# Side-chain preferences of a minibinder against an Arhodomonas aquaeolei Nudix hydrolase domain-containing protein

The starting design is a 94-residue minibinder that lays two helices against a Nudix hydrolase domain-containing protein from Arhodomonas aquaeolei. Every structure and every effect on binding described here comes from computation rather than experiment.

Target sequence: MSTPGRFLGGVAALIENDAGHVLLMRRAAGRDYAPGVWECVTGRLQQGEGFETALHREVHEETGLTVTATALIGTSHFHRGPPSVHTELIGVIYRCRAADPDALRLSAEHDTARWTGTEAGLALAAGSHPAEVWLRRLLLRHRHGPDGTGFELG

Starting binder sequence: GIKMKLKKYDGGKELILEMPKDVLNISNVELDKSLEEIGDIIKSYKVVKVTIDYKELNDHLLENIKIIIKYAKYLGIKEIKLTKSHDELDKLAQ

The two are predicted to dock like this:
């Protein structure tokens, strides 16, 4: 007999502008986790939220942007910290289009942002931090589409 | 834009990137197109050394050169040279 799991829920948004470039943001230098690391918009679901409600809320909170979800890129499964029932997360990764890319305003969580093609994004995320490995995987999936290895990107 | 030259070098080719002389910012779109071309050249021509030739820096060009160095390293280039010394770029190129 198996007991149903409990999980943190998550979303990520890879947001495109009109040129097909994606929004990456650098975590502010004073943050306790991964300062200076480049990432796309990510966030956790609150109780009572579905994925798309959380998507629009997180995008607006982090960037001030209004977006349309245009595709699912993949899913995530990882632990936010030491492995435990309190850190295990499953999530979905959306491709989005910004209604007005110039309306971008960052929260204090990030100190800079860039609308980035794939190659510049790979360069920005070229380190060994797990979040950088994940972002490179995401950028390549976005560029090349599904490759037969499934949709769970980490 | 960025001018790209290939030269014979021991064990492969040297890719020389001539940054714009007088100016001026390379837009993010222009940089990303150049990075695609740089990547294609590095993969196609057995590039083993990248040299970045620049005359004057502003903050924008400095950030663009940092991205170029990081991309070359990501693609496996181990020898990256700058035609002028700069503390931050020299450390990044190591």
């Amino acid at each position: 007999m198996s007991t149903p799991g409990r999980f943190l829920g998550g979303v990520a948004a890879l947001i495109e502008n009109d040129a097909g470039h994606v929004l990456l943001m650098r975590r502010a230098a004073g943050r306790d986790y991964a300062p200076g690391v480049w990432e796309c918009v990510t966030g956790r679901l609150q109780q009572g939220e579905g994925f798309e409600t959380a998507l629009h809320r997180e995008v607006h909170e982090e960037t001030g942007l209004t977006v349309t979800a245009t595709a699912l890129i993949g899913t995530s499964h990882f632990h936010r910290g030491p492995p435990s029932v309190h850190t295990e997360l499953i999530g979905v990764i959306y491709r989005c289009r910004a209604a007005d890319p110039d309306a971008l305003r960052l929260s204090a969580e990030h100190d800079t942002a860039r609308w980035t093609g794939t190659e510049a994004g790979l360069a920005l995320a070229a380190g060994s931090h797990p979040a950088e490995v994940w972002l490179r995987r995401l950028l390549l999936r976005h560029r090349h589409g599904p490759d037969g290895t499934g949709f769970e990107l980490g | 834009g960025i001018k790209m030259k290939l030269k014979k070098y021991d064990g492969g080719k040297e890719l020389i990137l001539e940054m714009p002389k007088d100016v001026l910012n390379i837009s993010n779109v222009e940089l990303d197109k150049s990075l695609e071309e740089i990547g294609d050249i590095i993969k196609s021509y057995k590039v083993v050394k990248v040299t970045i030739d620049y005359k004057e820096l502003n903050d924008h060009l400095l950030e663009n050169i940092k991205i170029i160095i990081k991309y070359a390293k990501y693609l496996g280039i181990k020898e990256i040279k700058l035609t002028k010394s700069h503390d931050e770029l020299d450390k990044l190129a190591q």

On the binder's first helix, Asn28 hydrogen-bonds to target Arg114 and Val29 rests against target His21, both on strands. Binder Asp32 forms a salt bridge with Arg114 and hydrogen bonds with His21 and the backbone of target Gly117. Binder Leu35 covers Glu119 and Ala120 near the start of a target helix, while binder Glu36 lies close to Glu119 and pairs with target Arg143. From the second helix, Ile67, Lys70, Tyr71 and Tyr74 together meet target Glu119, Ala120, Leu122, Ala123, Leu124 and Arg136. Each candidate is made from, and compared with, the best design so far, called the baseline.

1. Leu35→Asn replaces the first-helix leucine that lies against target Glu119 and Ala120. The mutation is predicted to be a large setback, and the baseline stands. The variant cannot be placed reliably on the target, so its contacts are unknown. A polar amide is probably a poor substitute for a hydrocarbon that covers an alanine and the nonpolar stem of a glutamate.

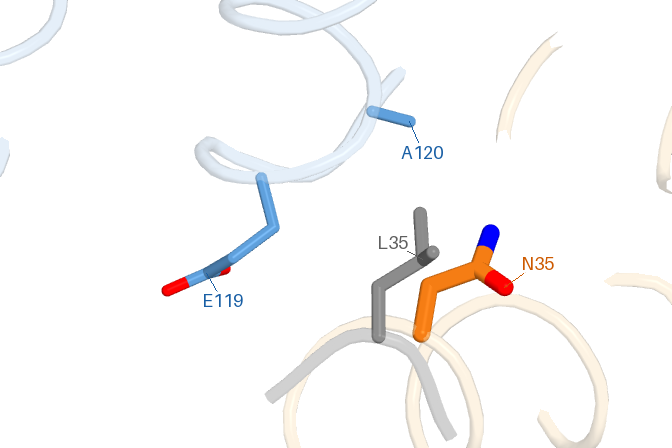
Leu35→Asn is overlaid on the baseline pose, with the old side chain in gray, the new one in orange, and target Glu119 and Ala120 in blue. The close-ups each come from a single predicted structure, whose polar contacts are dashed; the text follows the consensus of the predictions, so the two can differ.

2. Leu31→Ile alters a first-helix residue that only grazes target Arg114. This candidate is predicted to bind more tightly and becomes the baseline. Isoleucine makes the same marginal contact, and binder Asp32 loses its hydrogen bond to target His21. The contacts do not explain the gain.

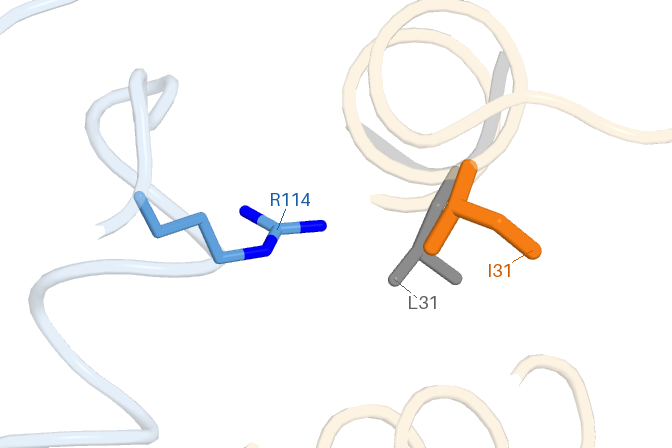
Leu31→Ile is shown beside target Arg114.

3. Asn28→Asp/Ile31→Leu puts a charge on a residue now resting against target Arg114 and restores the leucine at the fringe of that arginine. The calculation suggests poorer binding, so neither mutation is kept. Asp28 forms a salt bridge with Arg114, and binder Asp32 regains its hydrogen bond to target His21. Undoing Ile31 may account for the decline, leaving the effect of Asp28 uncertain, but an added salt bridge evidently does not guarantee a better design.

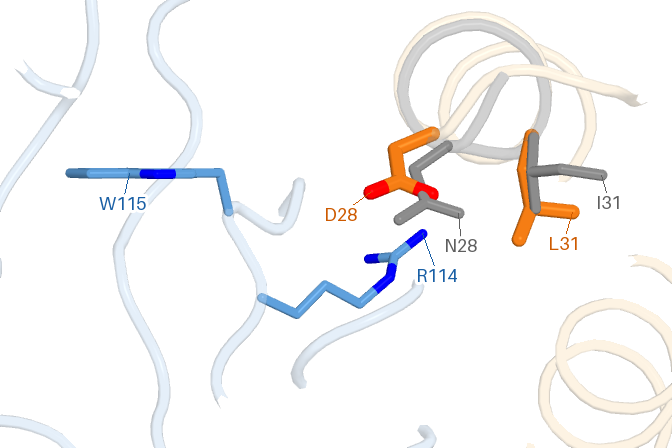
Asn28→Asp/Ile31→Leu is shown with target Arg114 and Trp115.

4. Asn64→Asp changes a second-helix residue that barely reaches target Arg114. For predicted binding, the mutation is strongly detrimental, and Asn64 stays. Although an acid might be expected to attract the arginine, Asp64 makes no consistent contact with the target. One possibility is that the charge sheds water near the interface without gaining a partner in return.

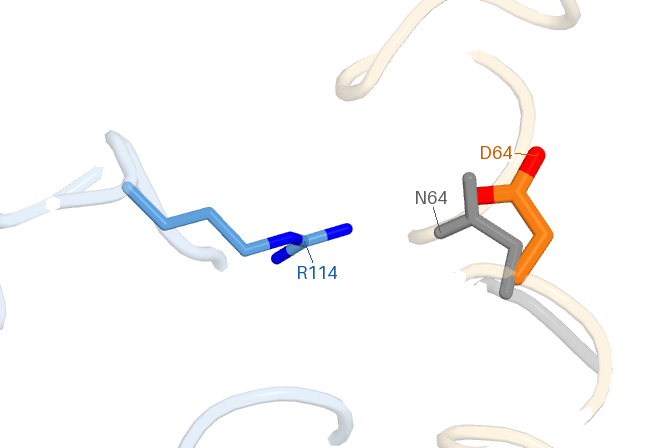
Asn64→Asp is shown near target Arg114.

5. Asp32→Glu lengthens the acid that pairs with target Arg114, touches His21 and bonds to the Gly117 backbone. The variant is expected to keep about the same affinity, and the baseline is unchanged. Glu32 trades the salt bridge for hydrogen bonds to the backbone of target Thr118, Glu119 and Ala120, while binder Asn28 exchanges its packing against Arg114 for a bond to the backbone of target Trp115. A carboxylate suits the free amide groups at the start of a helix, but the lost salt bridge and the nearby charge of Glu119 may cancel that benefit.

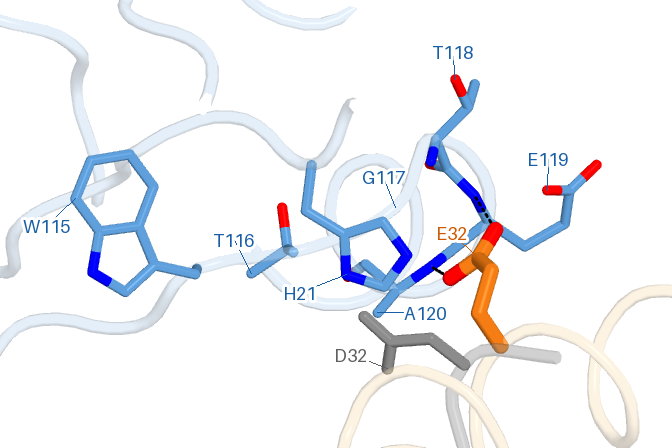
Asp32→Glu is shown with target His21 and the stretch from Trp115 to Ala120.

6. Asp32→Glu/Gly39→Arg again replaces the acid paired with target Arg114, along with a first-helix glycine that has no lasting target contact. The pair is predicted to be an improvement and joins Ile31 in the baseline. Glu32 makes the same backbone bonds as in candidate 5, and Arg39 forms a salt bridge with target Glu119, despite lying near target Arg143. Binder Tyr71 gains a hydrogen bond to Glu119, binder Glu36 no longer crowds that acid, and binder Asn28 again bonds to target Trp115. Since Glu32 alone is neutral, the gain appears to need Arg39, probably because it supplies a countercharge amid several acids.

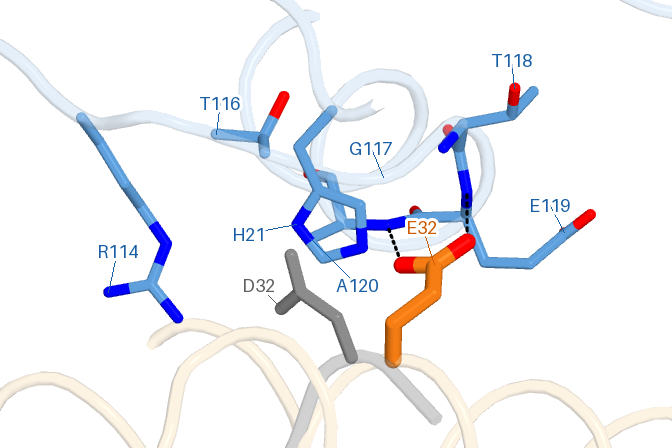
The Asp32→Glu mutation of this pair is shown with target His21, Arg114 and Thr116 through Ala120.

7. Glu32→Asp shortens the residue bonded to the backbone of target Thr118, Glu119 and Ala120, with Arg39 left in place. This candidate is modelled as binding less tightly, so Glu32 is retained. Of those backbone bonds, Asp32 keeps only the one to Glu119, and binder Ile67 loses touch with target Leu124. The longer reach of glutamate, of no net value earlier, seems to matter once Arg39 is present.

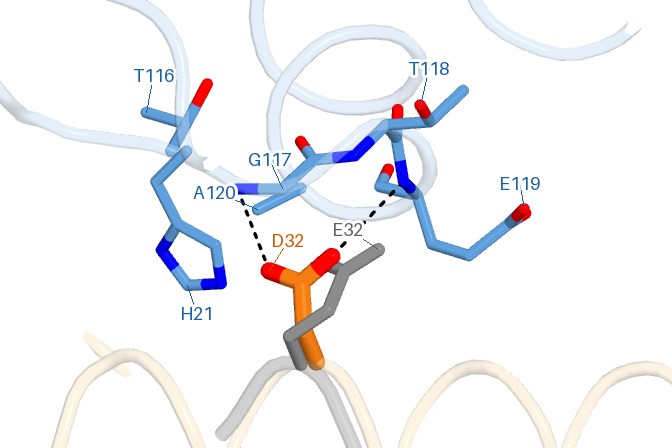
Glu32→Asp is shown with target His21 and Thr116 through Ala120.

8. Asn28→Tyr replaces the amide that now hydrogen-bonds to target Arg114 and the Trp115 backbone. The calculation points to much poorer binding, and the mutation is dropped. Tyr28 leans on Arg114 but makes neither bond, and binder Val29 parts from target His21. The ring probably cannot reproduce the close polar fit of asparagine against this strand.

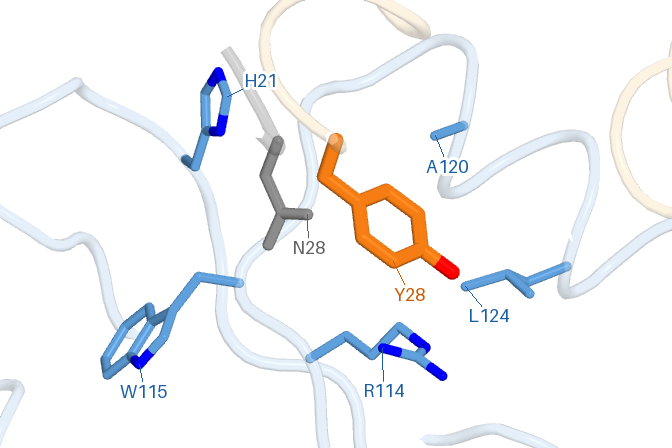
Asn28→Tyr is shown among target His21, Arg114, Trp115, Ala120 and Leu124.

9. Arg39→Asp/Tyr71→His changes two partners of target Glu119, the salt-bridging arginine and the hydrogen-bonding tyrosine, which also touches target Ala123. The computed effect on binding is severely detrimental, and the baseline holds. No dependable bound arrangement emerges. Asp39 may repel Glu119 and histidine may be too short to reach it, but their effects cannot be separated.

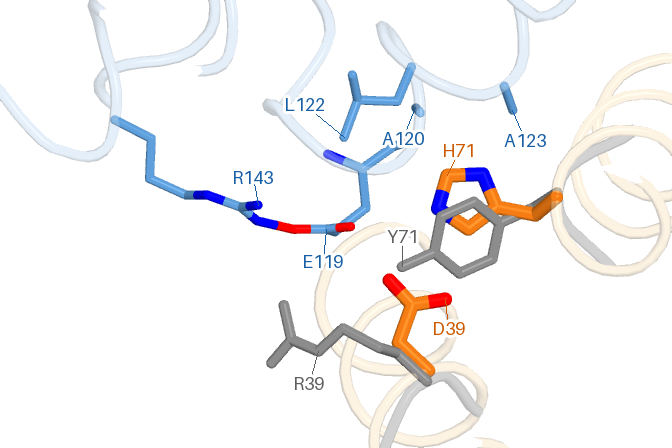
Arg39→Asp/Tyr71→His is overlaid on the baseline pose beside target Glu119, Ala120, Leu122, Ala123 and Arg143.

10. Leu35→Val puts a smaller hydrophobic residue at the position covering target Glu119 and Ala120. The variant is expected to lose much of its affinity and is set aside. Its placement on the target is uncertain. Read with candidate 1, this suggests that nonpolar character is not enough, and that the length of leucine or its greater preference for helices also counts.

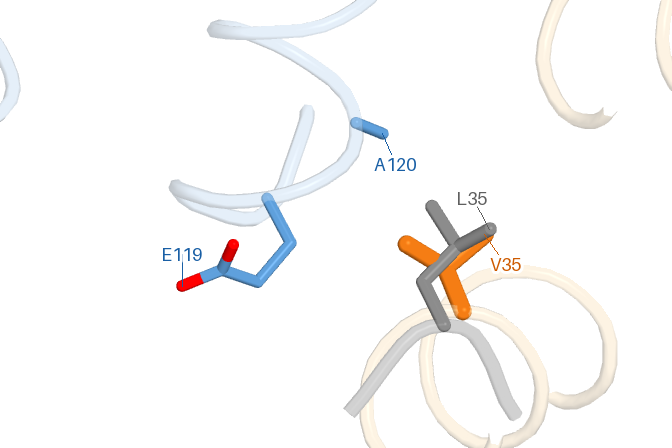
Leu35→Val is shown with target Glu119 and Ala120.

11. Tyr71→Met replaces the second-helix ring that lies on target Glu119 and Ala123 and hydrogen-bonds to the former. The prediction is a setback, so Tyr71 remains. Methionine only brushes those residues, while binder Val29 and Tyr74 lose contact with target His21 and Leu122, respectively. A flexible chain with no hydroxyl apparently supplies neither the broad surface nor the polar anchor of tyrosine.

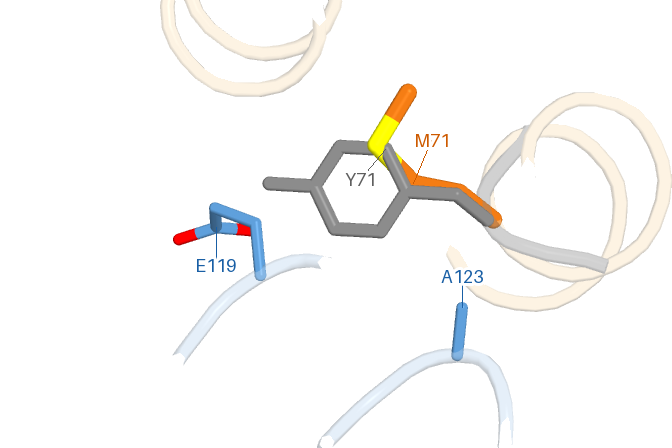
Tyr71→Met is shown with target Glu119 and Ala123.

12. Asn28→Glu/Arg39→Val alters both the amide bonded to target Arg114 and Trp115 and the arginine paired with target Glu119. This candidate is predicted to bind far less tightly and is not carried forward. The model settles on no trustworthy complex. Either mutation could be responsible, since glutamate lacks the hydrogen-bond donor of the amide and valine cannot form a salt bridge.

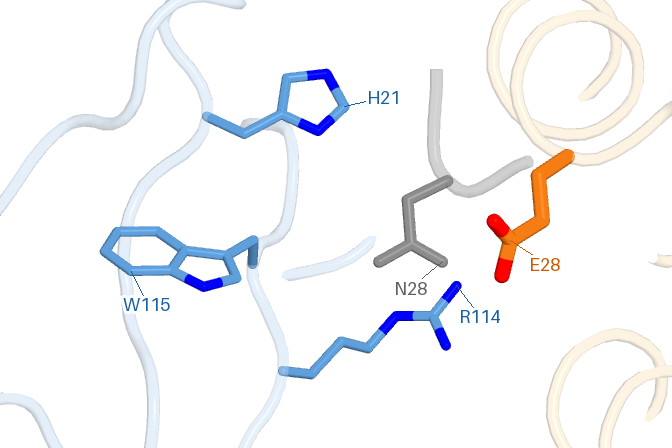
The Asn28→Glu mutation of this pair is overlaid on the baseline pose with target His21, Arg114 and Trp115.

13. Asn28→Phe exchanges the hydrogen-bonding partner of target Arg114 and Trp115 for a nonpolar ring. Modelling suggests far poorer binding, and Asn28 is kept. Phe28 finds no stable contact, and binder Ile67 loses a contact it has with Arg114 in the baseline. As with tyrosine, the likely reading is that this site suits a small polar group better than an aromatic one.

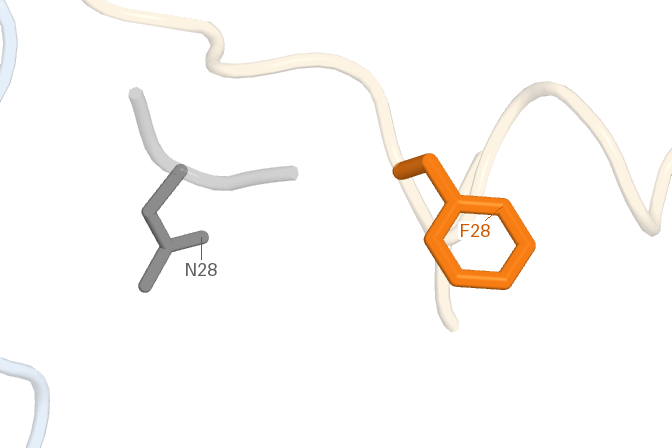
Asn28→Phe is shown with the baseline binder overlaid on the variant's pose, with no target residue near enough to draw.

14. Arg39→Phe substitutes an aromatic ring for the side chain that lies along target Glu119 and pairs with its charge. For binding, the mutation is computed to be highly detrimental, and the baseline stays. No reliable contacts can be assigned. Relief from the like charge of target Arg143 apparently fails to make up for placing a nonpolar ring among charged groups.

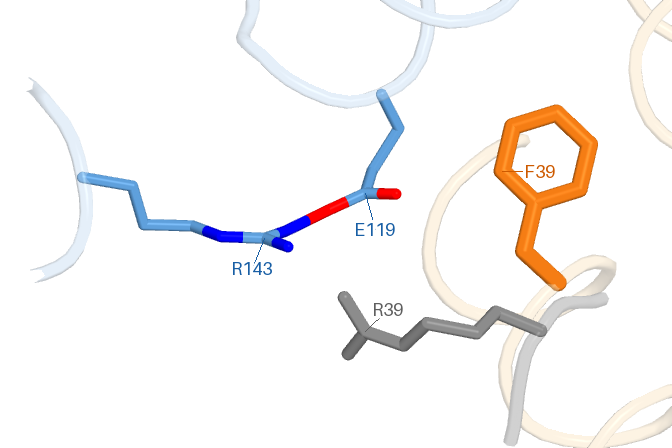
Arg39→Phe is overlaid on the baseline pose near target Glu119 and Arg143.

15. Arg39→Glu/Asn64→Asp introduces acids in place of the partner of target Glu119 and of an asparagine that now hydrogen-bonds to target Arg114. The variant is expected to lose a great deal of affinity, and neither mutation is adopted. Its binding mode is unresolved. Glu39 may repel Glu119, but Asp64 alone causes a large predicted loss in candidate 4, so the charge reversal cannot be singled out.

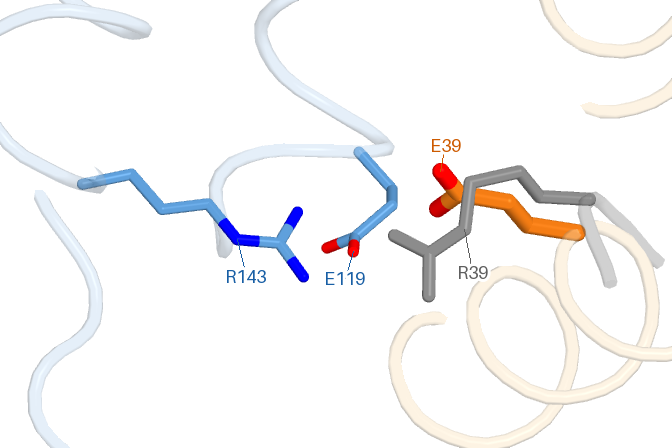
The Arg39→Glu mutation of this pair is shown with target Glu119 and Arg143.

16. Arg39→Ile replaces the arginine bridging to target Glu119 with a branched hydrocarbon. The mutation is predicted to be a major setback, and Arg39 is retained. Again the binder cannot be positioned with confidence. The lost salt bridge probably contributes, but earlier designs dock with glycine here, so hydrophobic bulk may carry a penalty of its own.

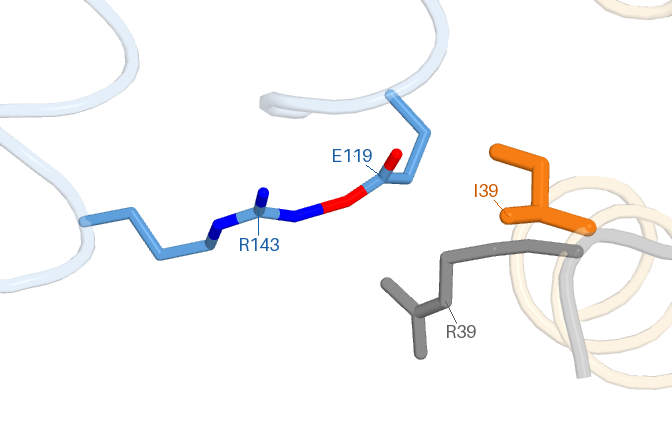
Arg39→Ile is overlaid on the baseline pose beside target Glu119 and Arg143.

The best design overall is candidate 6, which carries Leu31→Ile/Asp32→Glu/Gly39→Arg. It is predicted to bind far better than the starting design, and its interface is modelled with confidence.

Final binder sequence: GIKMKLKKYDGGKELILEMPKDVLNISNVEIEKSLEEIRDIIKSYKVVKVTIDYKELNDHLLENIKIIIKYAKYLGIKEIKLTKSHDELDKLAQ

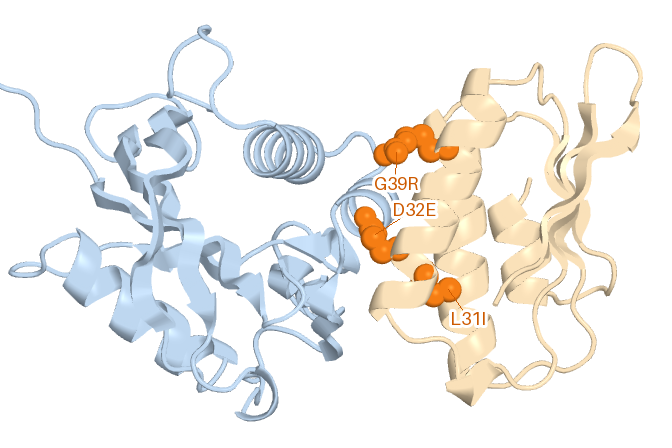
The final complex is shown with the target in pale blue, the binder in pale orange, and the side chains that differ from the start as orange spheres.

The predictions favor a binder that surrounds the start of the target helix bearing Glu119. On the binder, this means an arginine at position 39 to pair with that acid and, alongside it, a glutamate at 32 long enough to reach the helix backbone. Leucine at 35 covers target Glu119 and Ala120, and tyrosine at 71 provides both packing and a hydrogen bond. Near target Arg114 and Trp115, small neutral amides are favored at binder positions 28 and 64, and isoleucine is preferred to leucine at 31 for reasons the contacts do not reveal. Binder Val29, Ile67, Lys70 and Tyr74 add further packing, although alternatives there are untested.

The predictions disfavor aromatic rings at binder position 28, shorter or polar residues at 35, hydrophobic residues at 39, aspartate at 64 and methionine at 71. Acids at 39 also fare badly, though they are tested only together with other mutations.